Q: The target is a STAS domain-containing protein from Sphingomonas.

Target sequence: MDSTLPLPEAADDRALRLPAHGTTVTAEDLRVRFVLAADLDDTIEVDASEVESVGQAVLQLLVAARNEAMANGQRFRIANPSQAFVNRVTSCRMAAAIGLETGDVL

Starting minibinder sequence: NPNSWLAMILRNMSVISEADKKVQKIVKKDKKKHGKVTKKTKKEIKSLLSPIYDDILKGYPPSDSIPSKEANIKLHMQIILA

A model of the two together, with the target as the first chain:
Amino acid sequence: MDSTLPLPEAADDRALRLPAHGTTVTAEDLRVRFVLAADLDDTIEVDASEVESVGQAVLQLLVAARNEAMANGQRFRIANPSQAFVNRVTSCRMAAAIGLETGDVL
Amino acid sequence: NPNSWLAMILRNMSVISEADKKVQKIVKKDKKKHGKVTKKTKKEIKSLLSPIYDDILKGYPPSDSIPSKEANIKLHMQIILA
């Protein structure tokens, strides 16, 4: 029995997680998650580690969410962005608009 | 806030996605024919998006937190032209 090391807790690094394909399934789920995060936390963190594709509506959603967080004095961060997410956002020149770190984007 | 930019996008995600599917077909045709999205095609895309964003914005009273129709179309097109 492996009793000495608990499994790492991943829950605290992803309050909101974008699904691999955010174009069709997730509007309802994202709506609930964004509303809850905006009301409960001073920091809104969106995990993009699983993203394989991101569509028009989700990108606009992220821009609007960051804008609203800033207006409310909240922090907004994209956490653990996948390569697919980085590629898409960089091609659209939207890294600054959604708060993606630019150190690796050159 | 049910009248914010975020709320507007959340309620209209399917409309925005369907509009984008139509626009992407136009972009794909133009890139195949001309190797890029031409200035004429950008005007065509704005004409397609204009009534769509008119309808979206009718559901939301004017406010300081919601970008103008033109700003919304500009953002939509910036994403397309990647």

A: All structures and binding effects here are computational predictions, with no experimental measurements behind them.

Q: With the starting design as the reference, what does the substitution I79P do?

A: I79, in the binder's third helix, packs against target Q56, L59, C92 and M94, and its backbone hydrogen-bonds to target R88. The variant is a far poorer predicted binder, with no reliable placement on the target. Proline probably both distorts the helix and removes much of the hydrophobic packing.

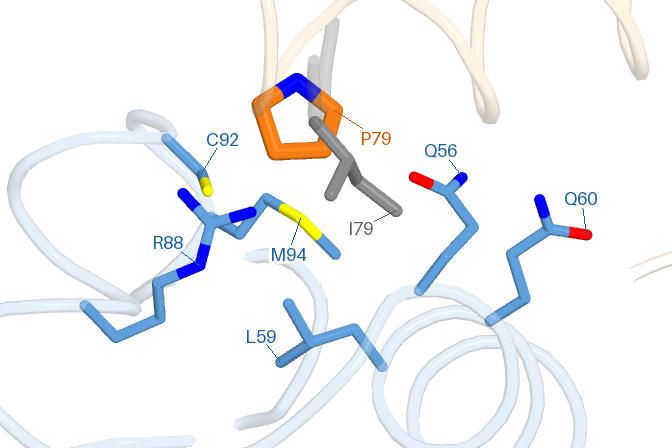
I79P overlaid on the reference pose, with the old side chain gray, the new one orange and target residues, including Q56, L59 and M94, blue. Here and below, any dashes link polar atoms that lie close in one sampled model; only those that persist from model to model count as bonds in the text.

Q: What about Y53S, in the binder's second helix?

A: Y53 hydrogen-bonds to target Q60. Serine ranks worse. It makes no lasting contact, presumably being too short, and the binder shifts: its S4 loses a hydrogen bond to target E68, while its W5 and L6 leave target V63 and L61 and pick up contacts with E68 and R31.

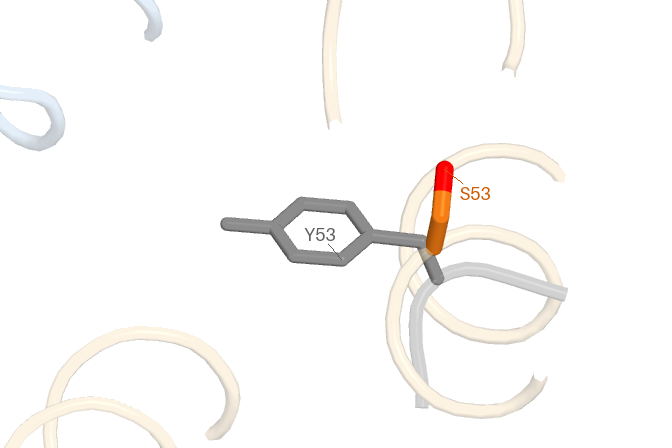
Y53S with the reference binder overlaid on the new pose, and no target residue near enough to draw.

Q: How does W5I fare in the first helix?

A: Binder W5 lies against target V63, A64 and N67. The modelled interface deteriorates. Isoleucine reaches only A64, suggesting that this patch needs a broad ring to cover it. Farther away, binder Q78 gains packing with target M94, but hydrogen bonds to target C92 and R88 disappear.

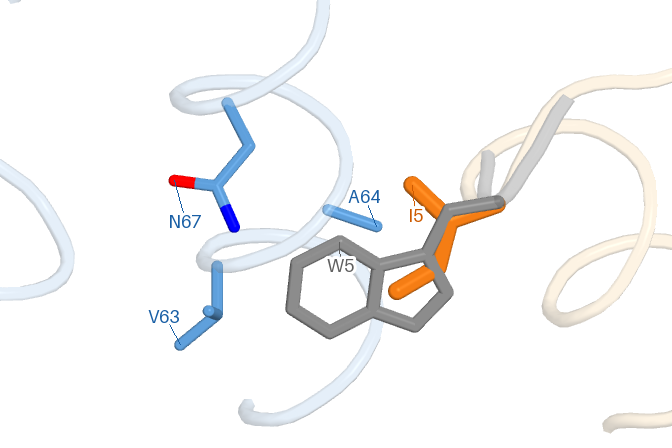
W5I beside target V63, A64 and N67.

Q: And I79K?

A: This replaces the isoleucine resting against target Q56, L59, C92 and M94. The variant ranks far worse, and no dependable bound arrangement emerges. Lysine suits helices, so the likely trouble is placing a positive charge on a largely nonpolar patch beside target R88.

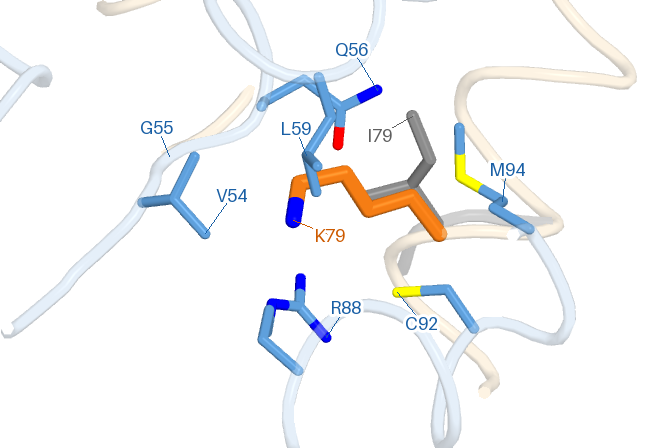
I79K overlaid on the reference pose, near target Q56, L59, R88 and M94.

Q: What happens with I16R?

A: I16, in the binder's first helix, touches target A57. The substitution is computed to be unfavorable. Arginine gives up that contact and hydrogen-bonds to target Q60, while binder H76 loses its hydrogen bonds to Q56 and Q60. The new bond may come at the expense of a better existing network.

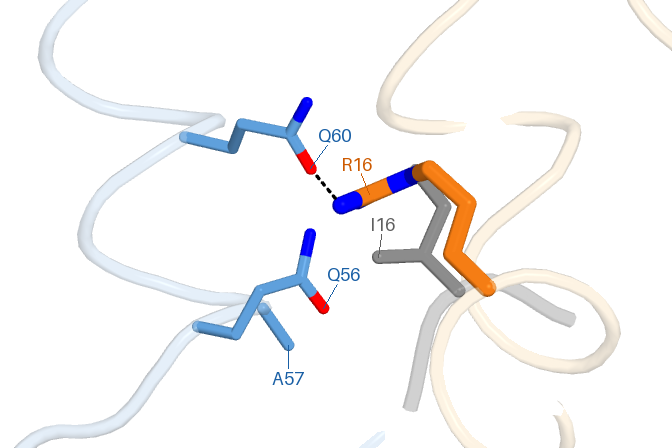
I16R with target Q56, A57 and Q60.

Q: What does Y53N do?

A: It replaces the tyrosine that hydrogen-bonds to target Q60. The result is a far poorer predicted binder that cannot be placed with confidence. Asparagine, like serine, is polar but probably lacks the reach. The contacts do not explain why it fares worse than serine.

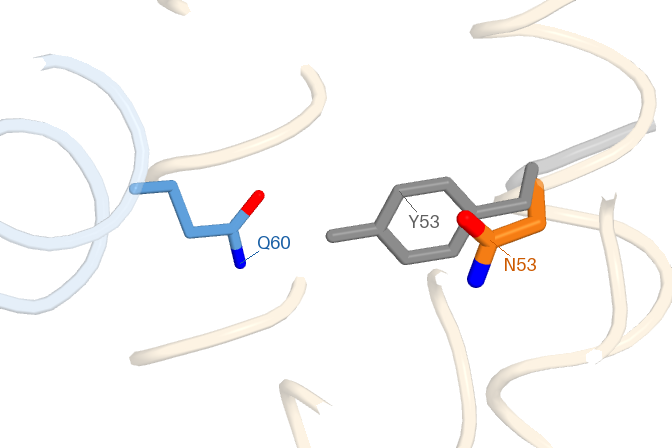
Y53N overlaid on the reference pose, with target Q60.

Q: How does I9V compare?

A: I9, in the binder's first helix, packs against target Q60 and L61. The variant ranks better and becomes the reference. Valine keeps both contacts, and binder I16 now also reaches Q60. A side chain one carbon smaller may let the helix settle more comfortably.

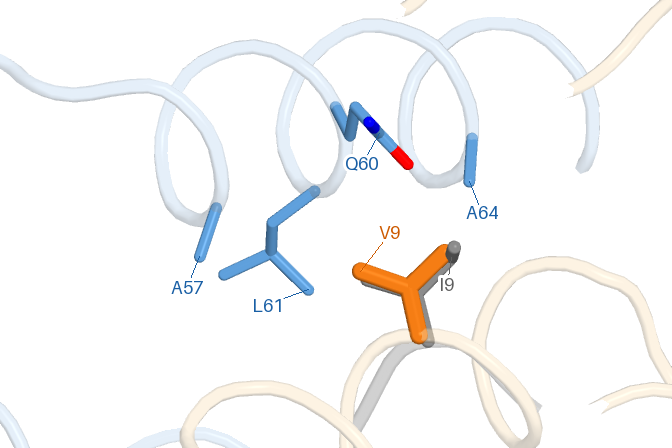
I9V among target A57, Q60, L61 and A64.

Q: And L10V, next door?

A: In the new reference, binder L10 touches target L30, R31 and L61. The ranking is about the same, so leucine stays. Valine keeps R31 and exchanges L30 and L61 for target E28, while binder L6 gains target F34. These gains and losses may cancel.

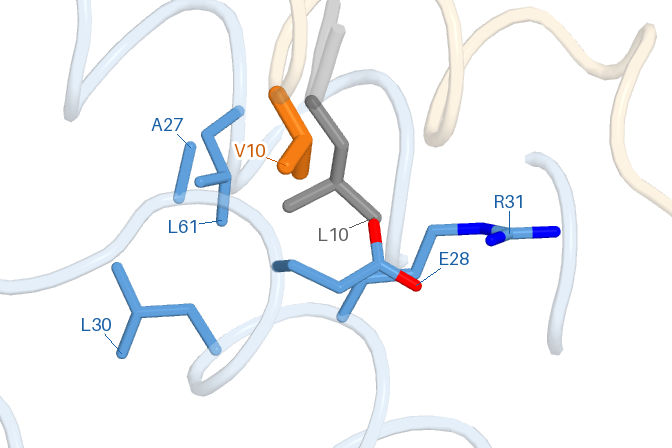
L10V with target E28, L30, R31 and L61.

Q: What comes of L6F?

A: L6, in the binder's first helix, sits against target L61, A64, A65 and E68. Predicted binding is essentially unchanged, and the reference stands. Phenylalanine meets the same residues, so there seems to be room for a ring but little reward. Elsewhere, binder Q78 loses its hydrogen bond to the backbone of target R93.

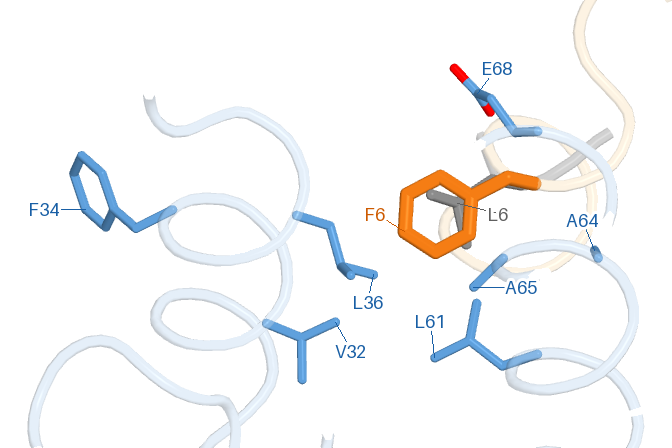
L6F near target F34, L61, A64, A65 and E68.

Q: What about I16L?

A: Binder I16 now contacts target A57 and Q60. The variant ranks about level and is not carried forward. Leucine touches only Q60 but, unlike arginine, leaves the hydrogen bonds of binder H76 intact, which may be why it is tolerated.

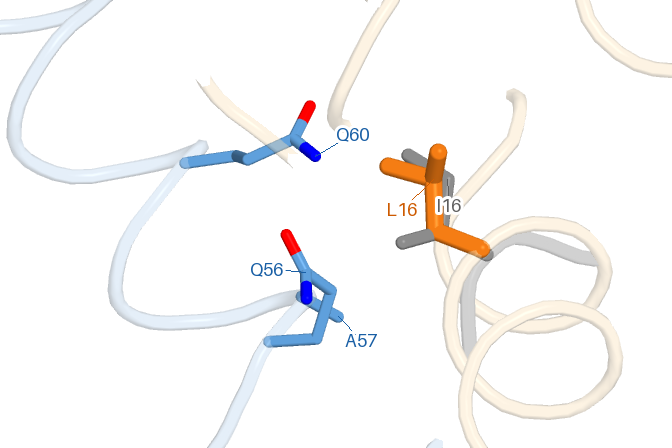
I16L beside target Q56, A57 and Q60.

Q: How does L6K turn out?

A: It replaces the leucine covering target L61, A64, A65 and E68. The substitution is computed to be strongly unfavorable, leaving no trustworthy pose. Although E68 offers an opposite charge, the rest of the patch is nonpolar, and stripping water from a lysine there is probably costly.

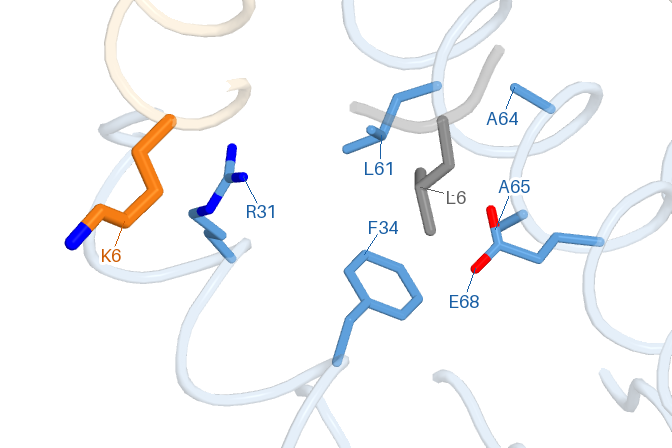
L6K overlaid on the reference pose, near target L61, A64, A65 and E68.

Q: And I80A, in the third helix?

A: Binder I80 only grazes target Q56. The variant is a better predicted binder and becomes the reference, retaining I9V. Alanine's contact with Q56 is just as marginal, so the contacts do not explain the gain. Its strong preference for helices is one possible contribution.

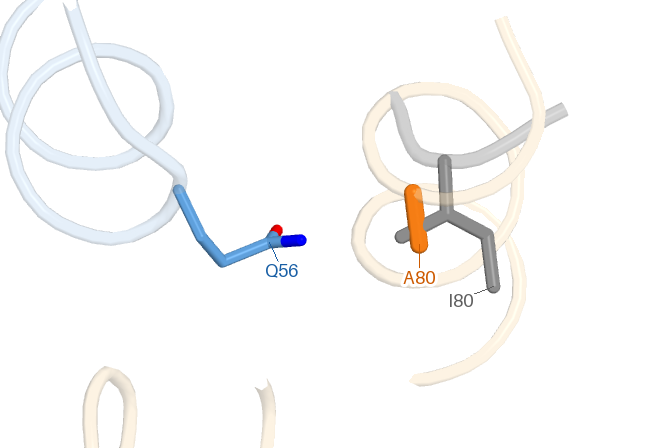
I80A beside target Q56.

Q: What does the trial of W5Y show?

A: Binder W5 spans target V63, A64 and N67. Tyrosine ranks about the same, so tryptophan remains. The new ring keeps V63 and A64 but loses N67, and binder L75 gains contact with V63. Together with W5I, this suggests that a flat aromatic face matters more than tryptophan specifically.

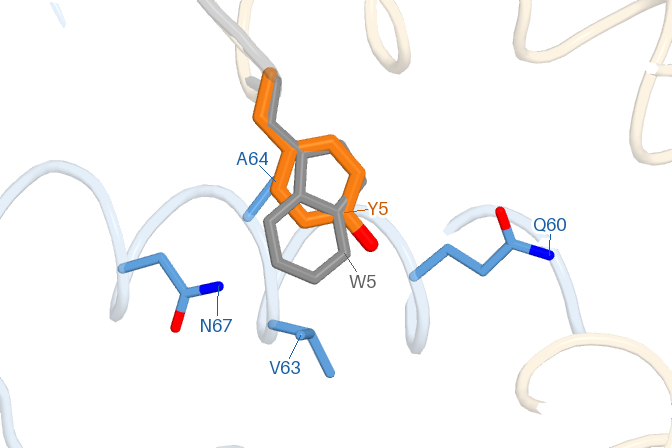
W5Y with target Q60, V63, A64 and N67.

Q: What about M13F?

A: M13, in the binder's first helix, nestles among target A27, L30, A57, V58 and L61. Predicted binding holds steady, and methionine stays. Phenylalanine trades L30 and L61 for target T23 and T24, while binder L10 gains target A27 and binder L75 gains target M94. The packing seems redistributed without net benefit.

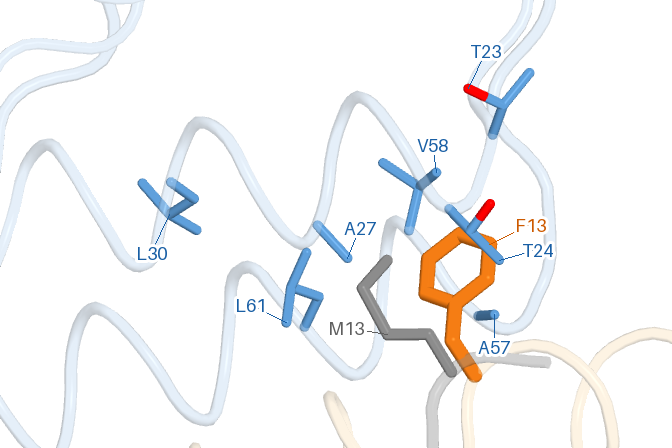
M13F among target T23, T24, A27, L30, A57, V58 and L61.

Q: How does the pair L10F/S17V do?

A: Both lie in the binder's first helix, where L10 contacts target L30, R31 and L61, and S17 just brushes target A57. The pair ranks about level, and neither is kept. Phenylalanine adds target F34, while valine remains at the fringe of A57. Extra nonpolar contact apparently need not help, though the two effects cannot be separated.

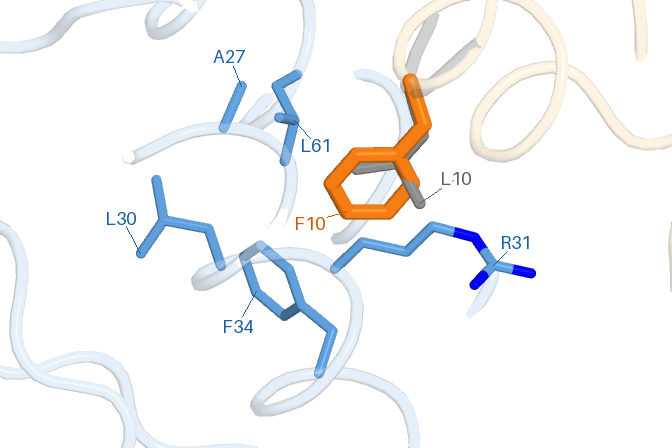
L10F with target A27, L30, R31, F34 and L61.

Q: And V9L/L10I?

A: Binder V9 touches target Q60 and L61, and binder L10 touches target L30, R31 and L61. The pair is computed to be roughly neutral, so the reference stands. The new leucine keeps valine's partners, and isoleucine swaps L30 for target A27. Binder M13 loses target V58, and binder I16 and H76 lose their packing and hydrogen bond, respectively, with Q60. This face seems to absorb modest hydrophobic reshaping.

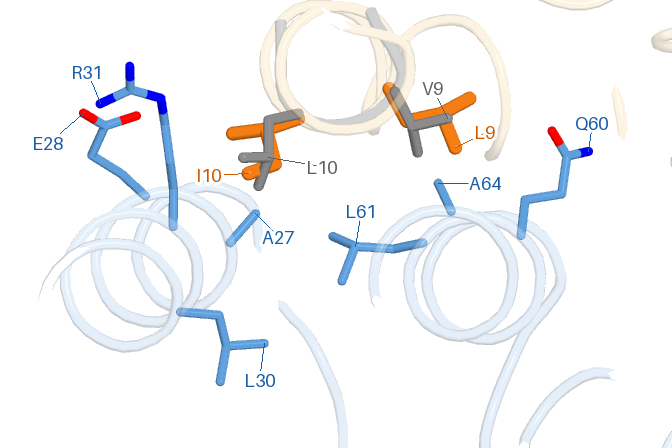
V9L/L10I near target A27, L30, R31, Q60 and L61.

Q: What happens with L6K/I79L?

A: Binder L6 covers target L61, A64, A65 and E68, while binder I79 packs against target Q56, L59 and M94 and bonds through its backbone to R88. The variant ranks worse. Lysine forms a salt bridge with E68 but loses L61. Leucine keeps isoleucine's contacts and adds target Q60, while binder H76 loses a hydrogen bond to Q56.

Lysine is the likelier culprit, given L6K alone. The milder setback cannot be credited to I79L, because the reference has also acquired I80A since that trial.

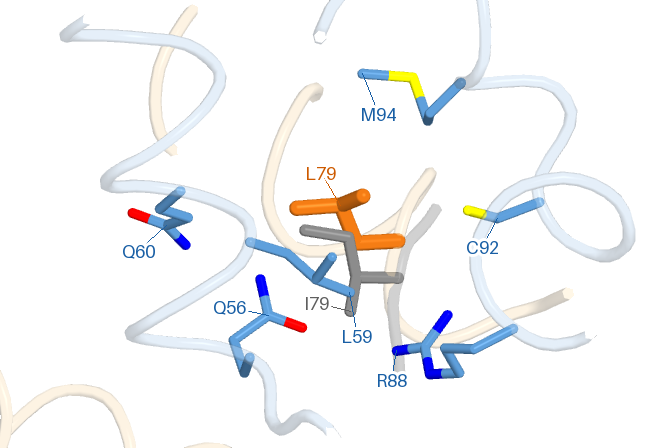
I79L with target Q56, L59, Q60, R88 and M94.

Q: What does I79E do?

A: It replaces the same isoleucine on target Q56, L59 and M94, next to R88. The modelled interface deteriorates sharply. Glutamate forms a salt bridge with R88, hydrogen-bonds to Q56 and touches L59 and target C92, but loses M94. Binder H76 again loses a hydrogen bond to Q56. As with lysine here, burying a charge probably costs too much, even when it finds a partner.

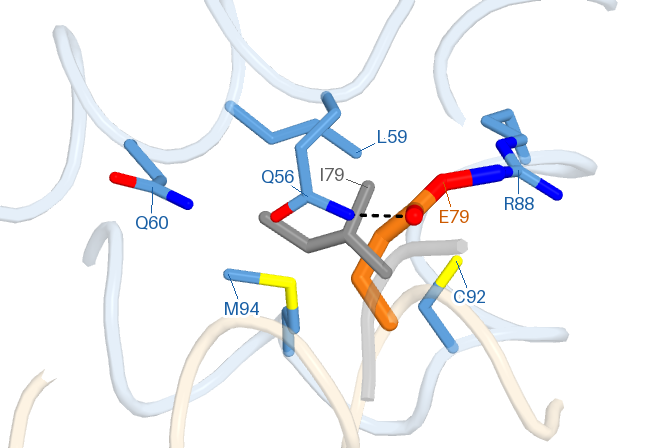
I79E among target Q56, L59, R88, C92 and M94.

Q: And N1S/R11D?

A: Neither binder N1, in the opening loop, nor R11, in the first helix, has a consistent target contact. The pair is computed to be favorable and becomes the reference. Serine lightly touches target E68, and aspartate forms a salt bridge with target R31. Turning a like charge near R31 into an opposite one is a plausible reason, but neither substitution is tested alone.

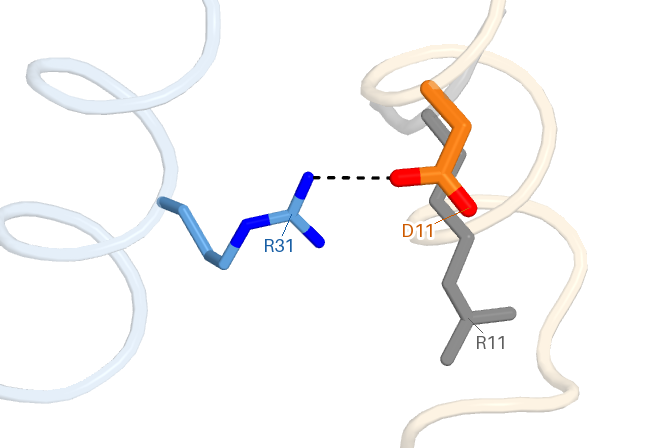
R11D beside target R31.

Q: Which design ranks best overall?

A: The one carrying N1S/I9V/R11D/I80A. It is a far better predicted binder than the start, and its interface is modelled with confidence.

Its sequence is: SPNSWLAMVLDNMSVISEADKKVQKIVKKDKKKHGKVTKKTKKEIKSLLSPIYDDILKGYPPSDSIPSKEANIKLHMQIALA

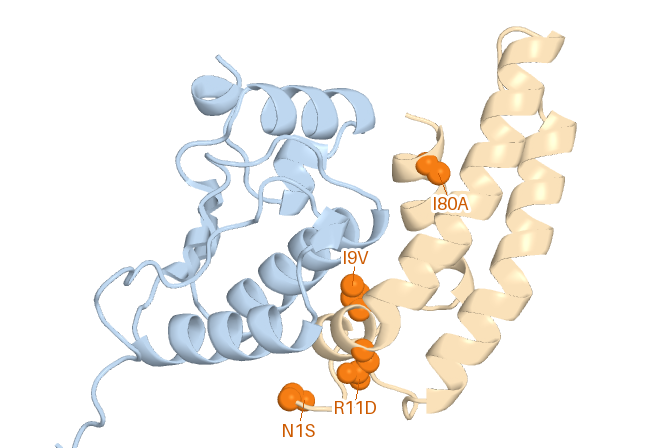
The final complex, with the target pale blue, the binder pale orange and side chains that differ from the start as orange spheres.

Q: What does this target want from a binder?

A: The predictions favor hydrophobic anchors on either side of a hydrogen-bond network. Binder position 79 wants an aliphatic side chain against target L59 and M94. Position 6 wants leucine or phenylalanine against target L61, A64 and A65, and position 5 an aromatic ring over target V63 and A64. Between these anchors, binder Y53 and H76 bond to target Q60, and binder D20 and H76 to target Q56, although of these only Y53 is tested directly.

Binder positions 9, 10, 13 and 16 accept some variety of nonpolar shapes, with valine preferred to isoleucine at 9 and no clear reward for added bulk. At the rim, the predictions favor alanine at 80, and serine at 1 together with an aspartate at 11 facing target R31.

They disfavor proline or charge at binder position 79, lysine at 6, arginine at 16, isoleucine at 5 and short polar residues at 53. A salt bridge looks most promising at the edge of the interface, where it displaces no hydrophobic anchor.